# Swapping side chains in an antibody against Gp21

The target was Gp21 from Enquatrovirus: MKVNVLRRKKVPFFQINCGSCFQHDDDYYMKCSYQSKEHFYGVNLQTGHLFTFDNNDFVYPVTLEACIPDPLNK

The starting antibody Fv, numbered sequentially along each chain, was: VH: EVQLVESGGGLVQPDGSLRLSCAVSGYSINNNSWWNWIRQTPGKGLEWVASVYSNGYAYYNPSVKGRITISRDGSKNTFYLQMNSLRAEDTAVYYCAKTGDDSYYWYFDVWGQGTLVTVSS VL: DIQLTQSPSSLSASVGDRVTITCRASKSVTEDDDNFLNWYQQKPGRAPKLLIYAASDLESGVPSRFSGSGSGTDFTLTISSLQPEDFATYYCQQSFSYPLTFGQGTKVEIK

In silico complex, binder last:
């Protein structure tokens, strides 16, 4: 069986859509719709911690899904 | 077919204000996409001005920060450029444009016809 | 800000000629093998039209005589056999760095 692995692409942070997810430094984030005059934000999806990002930081766009666990697999 | 049509250009006095409109047809501005203003002058060529996302999140070229506001009205399928404290260097043809559906490279795949803004001396 | 400098500023060529336009960035616009550089055609009195994105990917509906190449700081747009409808000004544009910037343009005139 052939397995084709698509090349992961980095984009600058400003290109991430609001509410979309990205990976940076091995952690997963969501770009926040809130912005201040000087700061742009992503929330760490594992910890809930809010981080600032520079618009020119390169990050990996990712598609993530949240699931409600099957009650039979506790 | 996606179409963008600018309106609201014209002659304006220095330090005056003007609001440009971009009416979008064939595509909802409420979709997850970026909507842009780009201006063109013989001296400076093409210059990106501002972008707005479907939720109102905005980016501005630092050259216009504080004088220009981009906004949207999803019920009219229209986005806007409010320009204040206008200067001679703001004289340009203003285009509205859609960022392409592939979010990787932020290219502008559909453009309006442009509207001329002239700031008199 | 990343400046994009195009060469030449203008050129004249005959129908059927091969035309090459260059775009040089003041800083690399490549991350890994991804090139954040796009090309547009603009005819007099009209809006720009996307030709090429990601340095080499042809936009749908664009004739195959247009091609793009390059990486890092040096990029090229080529028209393999110039047609009368290719009379226009051509612009490069980068999306590697905020704010987005365009080259100053290259005007192509048909002899």
């Amino acid at each position: 069986m052939k397995v084709n692995v698509l090349r992961r692409k980095k984009v600058p942070f400003f290109q991430i859509n609001c509410g979309s997810c990205f990976q940076h430094d091995d952690d997963y984030y969501m770009k926040c719709s809130y912005q201040s005059k000087e700061h742009f934000y992503g929330v760490n999806l594992q910890t809930g911690h809010l981080f600032t990002f520079d618009n020119n930081d390169f990050v990996y766009p990712v598609t993530l899904e949240a699931c409600i666990p099957d009650p039979l697999n506790k | 077919e996606v179409q963008l049509v600018e309106s609201g250009g014209g002659l304006v006095q220095p330090d005056g204000s003007l609001r440009l409109s971009c009416a979008v047809s064939g595509y909802s501005i409420n979709n997850n996409s970026w909507w842009n203003w780009i201006r063109q002058t013989p001296g400076k060529g093409l210059e990106w001005v501002a972008s707005v996302y479907s939720n109102g999140y905005a980016y501005y070229n630092p050259s216009v920060k504080g004088r220009i506001t981009i906004s949207r009205d999803g019920s009219k399928n229209t986005f806007y450029l409010q320009m204040n404290s206008l200067r001679a260097e703001d004289t340009a043809v203003y285009y509205c444009a859609k960022t392409g559906d592939d979010s990787y490279y932020w290219y502008f795949d559909v453009w309006g016809q442009g509207t001329l803004v002239t700031v008199s001396s | 800000d990343i400046q994009l400098t195009q060469s030449p500023s203008s050129l004249s060529a005959s129908v059927g000629d091969r035309v090459t336009i260059t775009c040089r960035a003041s800083k690399s616009v490549t991350e890994d093998d991804d090139n954040f550089l796009n090309w547009y055609q603009q005819k007099p009195g009209r809006a720009p039209k996307l030709l090429i994105y990601a340095a080499s990917d042809l936009e749908s509906g664009v004739p195959s005589r247009f091609s793009g190449s390059g990486s890092g700081t040096d990029f090229t747009l080529t028209i393999s056999s110039l047609q009368p409808e290719d009379f226009a000004t051509y612009y490069c544009q980068q999306s590697f760095s905020y704010p987005l910037t365009f080259g100053q343009g290259t005007k192509v005139e048909i002899k």

Every structure and binding outcome here was a computed prediction, not a measurement.

## Light S97A

Light S97A was expected to leave binding as it was. Serine had hydrogen-bonded to target Asn56, whereas alanine only grazed that residue and Phe14. The bond apparently mattered little, and the starting design remained the incumbent, the one to beat.

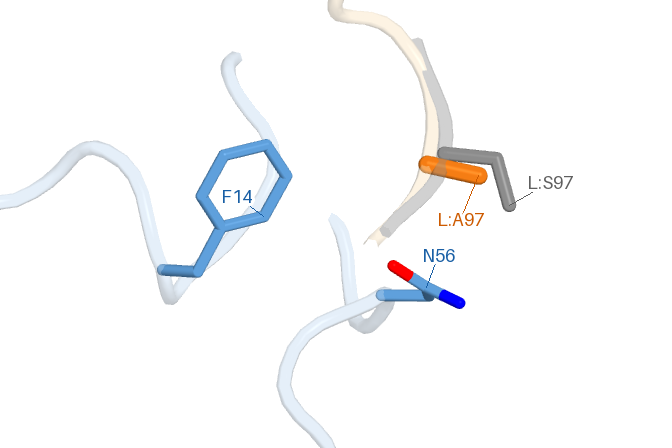
Light S97A, with the old side chain gray, the new one orange, and target Phe14 and Asn56 blue. Only one of the repeated predictions is pictured each time, with dashes for its possible hydrogen bonds; a bond that most other predictions lack is treated as absent in the text.

## Heavy Y53F and light D32K

Under heavy Y53F and light D32K, predicted affinity went up. The ring still lay against target Asn17 and Cys18 without its hydroxyl. Light Asp32 had brushed target Lys10, while the new lysine found no lasting partner. These contacts did not explain the gain, but both swaps went forward.

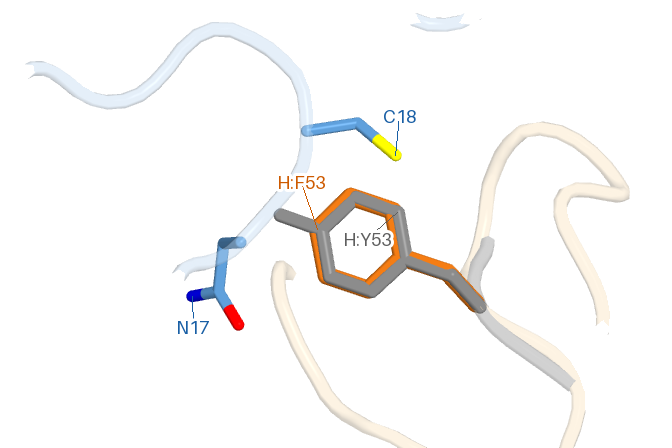
Heavy Y53F beside target Asn17 and Cys18.

## Heavy A58N and light F36L

Heavy A58N with light F36L was predicted to be highly detrimental relative to the incumbent. The mutant could not be placed reliably on the target. Heavy Ala58 had made a backbone hydrogen bond with target Gln35, and light Phe36 had covered target Val11, Pro12 and Phe58. Either site might have suffered.

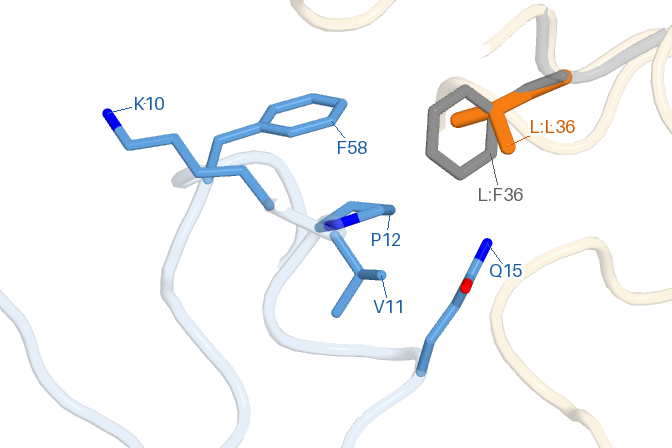
Light F36L laid onto the earlier pose, near target Val11, Pro12 and Phe58.

## Light Y98L

Carrying light Y98L, the mutant was predicted to bind more strongly, and it became the incumbent. Leucine kept tyrosine's packing against target Phe14 and Asn55 and its backbone bond to Asn56. Heavy Tyr59 traded a hydrogen bond with target Asn55 for one with the Phe14 backbone, and light Lys32 gained one with target Tyr60. Perhaps the smaller side chain let the interface settle differently.

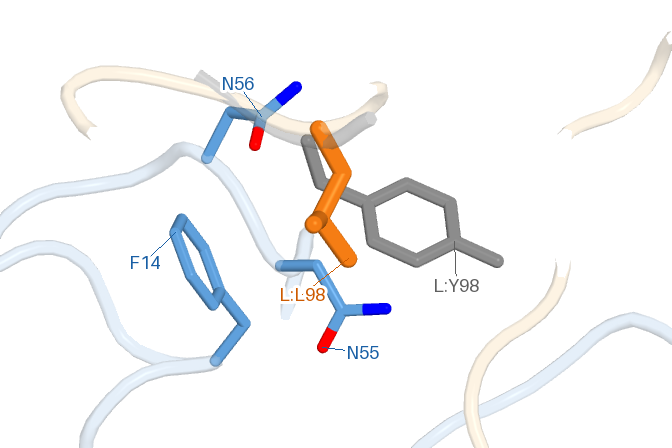
Light Y98L beside target Phe14, Asn55 and Asn56.

## Light D34G and L98F

Light D34G with L98F was expected to weaken binding sharply, and no trustworthy complex emerged. Glycine removed an acidic side chain that had rested against target Lys9, while phenylalanine returned a ring to the position beside target Phe14. Their effects could not be separated.

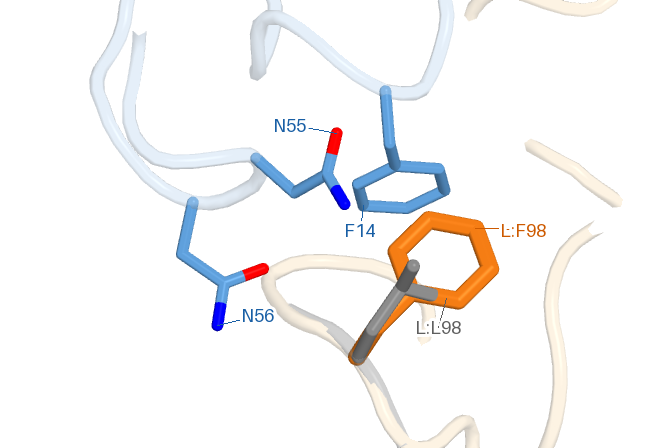
Light L98F overlaid on the earlier pose, with target Phe14, Asn55 and Asn56.

## Heavy Y59R and light D33W

Under heavy Y59R and light D33W, computed affinity fell steeply, and the binding geometry was uncertain. Light Asp33 had merely skimmed target Arg7, but heavy Tyr59 had packed against target Phe14, Phe40 and Asn55 and hydrogen-bonded to Lys31. Replacing that ring with a positive charge near a lysine seemed the likelier problem.

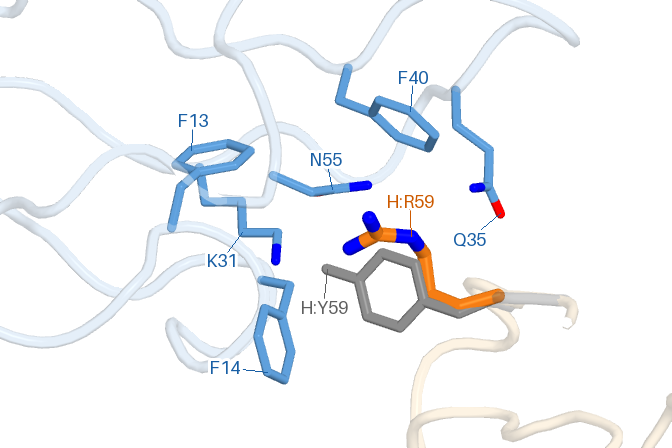
Heavy Y59R laid onto the earlier pose, among target Phe14, Lys31, Phe40 and Asn55.

## Heavy Y104W and light L98V

Heavy Y104W with light L98V was, by prediction, likely detrimental to binding. Tryptophan kept the contacts with target Val11 and Pro61 and added Lys9, while valine retained leucine's partners. The contacts offered no clear cause, and the incumbent stayed.

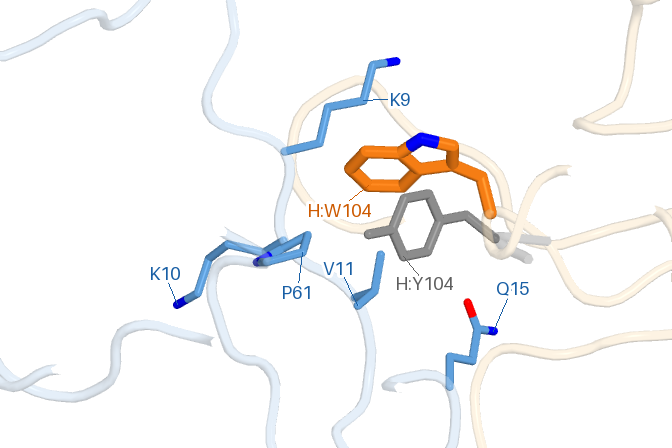
Heavy Y104W near target Lys9, Val11 and Pro61.

## Heavy W34K and light L98I

Carrying heavy W34K and light L98I, the mutant was modelled as a far weaker binder. Lysine preserved tryptophan's hydrogen bond to target Asn17 and added one to the Gln15 backbone. However, heavy Phe53 and heavy Asn55 lost their packing against target Cys18, and isoleucine lost leucine's against target Asn55. New hydrogen bonds apparently could not replace that close fit.

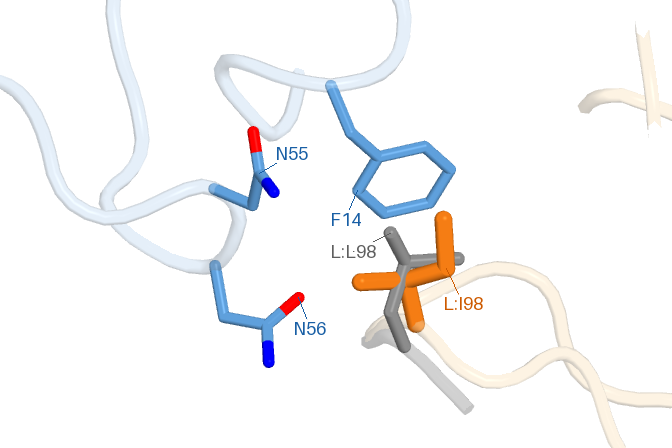
Light L98I beside target Phe14, Asn55 and Asn56.

## Heavy Y57S and light F36M

Heavy Y57S with light F36M was expected to weaken binding greatly, and its placement was unresolved. Heavy Tyr57 had spanned target Cys18, Lys31, Ser33 and Gln35, and light Phe36 had covered the patch around target Pro12. Removing both rings plausibly cost too much packing surface.

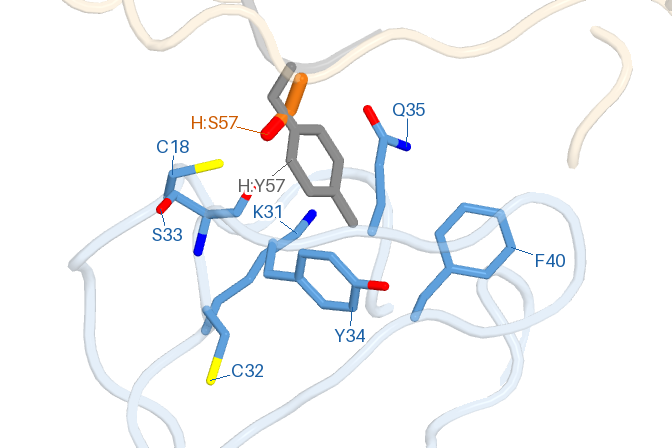
Heavy Y57S overlaid on the earlier pose, near target Cys18, Lys31, Ser33 and Gln35.

## Heavy S103T and light E31Y

Under heavy S103T and light E31Y, predicted affinity dropped a long way. Threonine lost a faint contact with target Gln15. Tyrosine kept glutamate's partners, target Lys10 and Phe58, and hydrogen-bonded to the lysine, but light Lys32 lost its bond to target Tyr60. Removing a negative charge beside this basic target loop may have contributed.

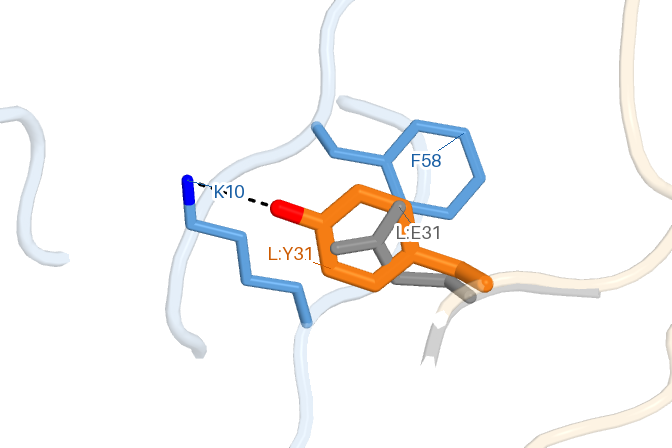
Light E31Y beside target Lys10 and Phe58.

## Heavy Y57L and light L98I

Heavy Y57L with light L98I was predicted to be about neutral, so the incumbent stood. Heavy Leu57 held target Cys18, Ser33 and Gln35 and exchanged Lys31 for Phe40. Light Ile98 again lacked the contact with target Asn55. Its tolerance here pointed toward heavy W34K as the larger liability in the earlier pairing.

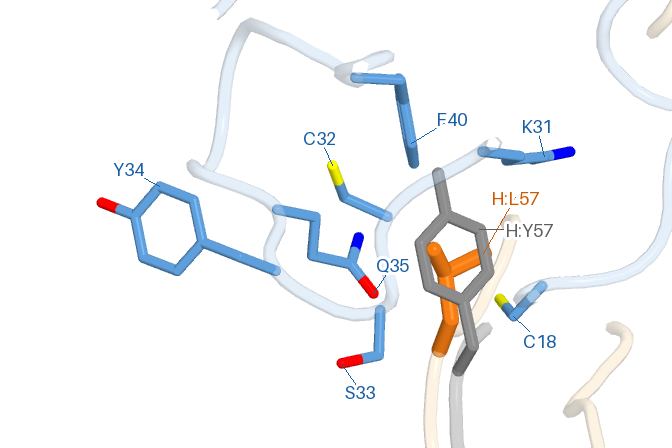
Heavy Y57L among target Cys18, Ser33, Gln35 and Phe40.

## Heavy Y57F, light F36W and light L98Y

Carrying heavy Y57F with light F36W and L98Y, the modelled binder was probably weaker than the incumbent. Each position kept its partners, and heavy Phe57 added target Phe40. Elsewhere, heavy Asn55 slipped off target Cys18, and heavy Tyr59 lost its bond to the target Phe14 backbone. Undoing the favorable light Y98L swap could have explained part of the decline.

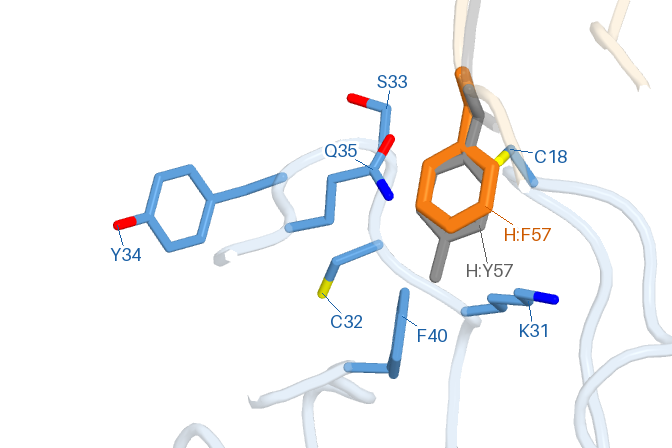
Heavy Y57F near target Cys18, Lys31, Gln35 and Phe40.

## Heavy Y57F, heavy D101G and light S95K

Heavy Y57F and D101G with light S95K were expected to improve binding, and all entered the incumbent. Heavy Phe57 again reached target Phe40. Light Lys95 kept serine's backbone bond to target Gln15, and heavy position 101 had no persistent target contact before or after. Heavy Tyr59 regained its bond to target Asn55, although light Phe36 lost contact with target Gln15. No single swap could claim the credit.

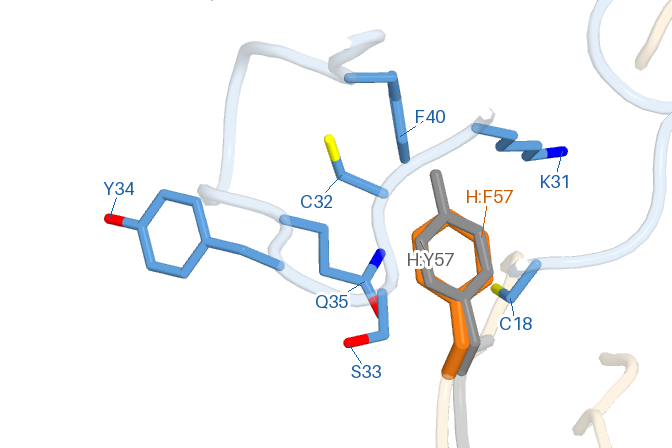
Heavy Y57F with target Cys18, Lys31, Ser33, Gln35 and Phe40.

## Light F36V and S97R

Under light F36V and S97R, computed affinity went down sharply. Arginine lay against target Asn56 as serine had, but valine lost the ring's hold on target Val11, Pro12 and Phe58. Heavy Tyr59 also lost its bond to target Asn55. Valine was probably too short for the hydrophobic patch, though arginine may have shared the blame.

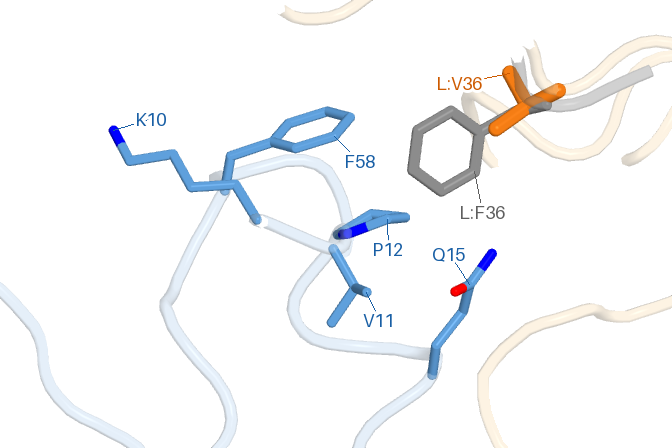
Light F36V with target Val11, Pro12 and Phe58.

## Heavy N55S and A58T

Heavy N55S with A58T was predicted to be beneficial relative to the incumbent, and both swaps were kept. Serine only brushed target Cys18 and Ser33, where asparagine had packed against Cys18. Threonine preserved the backbone bond to target Gln35. The contacts left this gain unexplained.

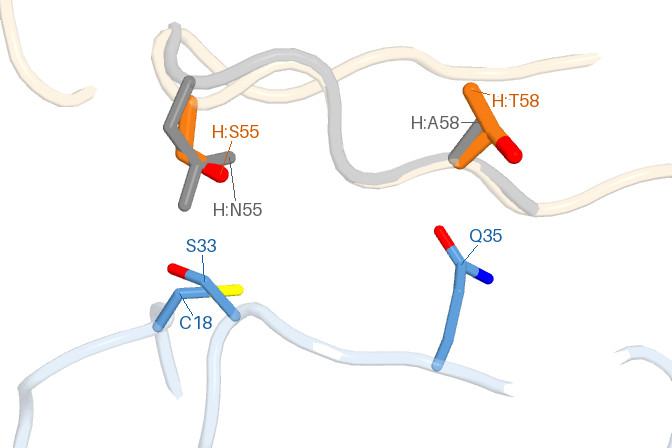
Heavy A58T and N55S near target Cys18, Ser33 and Gln35.

## Light S97N

Carrying light S97N, the mutant was probably no different from the incumbent in predicted binding. Asparagine rested against target Asn56 just as serine had. Like the earlier alanine, it suggested a position tolerant of modest changes, and it was not adopted.

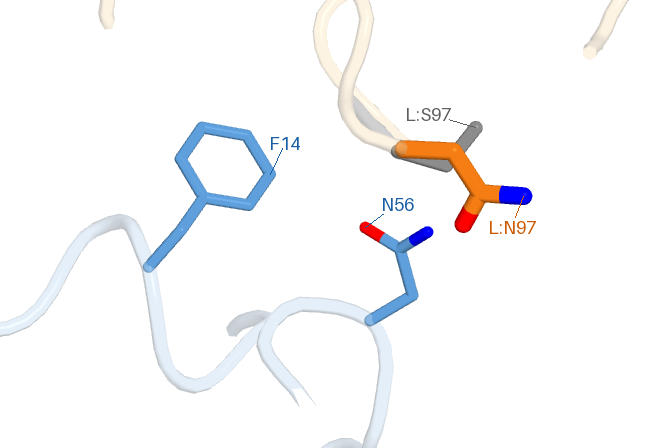
Light S97N beside target Phe14 and Asn56.

## The accumulated swaps and what Gp21 favored

The best design combined heavy Y53F, N55S, Y57F, A58T and D101G with light D32K, S95K and Y98L. It was predicted to bind far better than the start, with moderate confidence in its modelled interface.

Its sequence was: VH: EVQLVESGGGLVQPDGSLRLSCAVSGYSINNNSWWNWIRQTPGKGLEWVASVFSSGFTYYNPSVKGRITISRDGSKNTFYLQMNSLRAEDTAVYYCAKTGGDSYYWYFDVWGQGTLVTVSS VL: DIQLTQSPSSLSASVGDRVTITCRASKSVTEKDDNFLNWYQQKPGRAPKLLIYAASDLESGVPSRFSGSGSGTDFTLTISSLQPEDFATYYCQQKFSLPLTFGQGTKVEIK

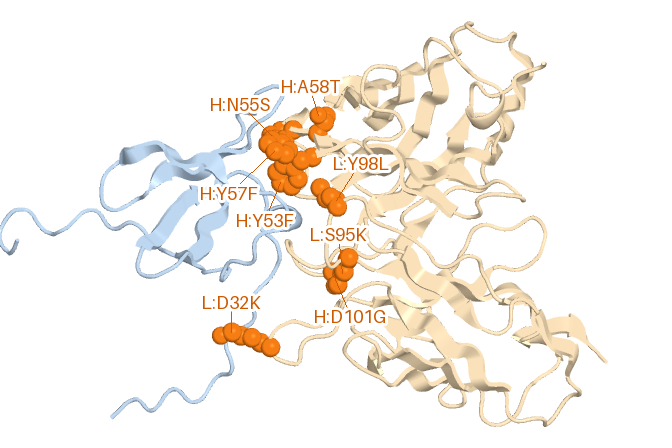
The final complex, with the target pale blue, the binder pale orange and side chains changed from the start as orange spheres.

The predictions favored a binder that surrounded target Phe14 with aromatic and aliphatic side chains: heavy Tyr59 and Trp106, and light Leu98 and Leu100. Leucine over tyrosine at light 98 was the only gain traced to a single swap. Phenylalanine suited heavy 53 and 57 around target Cys18, with leucine apparently tolerated at 57. Light Phe36 and heavy Tyr104 covered the patch around target Val11.

Among polar contacts, the favored designs kept heavy Trp34 bonded to target Asn17, and acidic light Glu31 and Asp34 beside target Lys10 and Lys9. Backbone bonds from heavy 58 and light 95 and 98 survived changes of side chain.

The predictions disfavored mutants that replaced light Phe36, put a positive charge at heavy 34 or 59, shrank heavy 57 to serine, or removed the acid at light 31 or 34. Each of those swaps came with another, so the warnings remained inferences.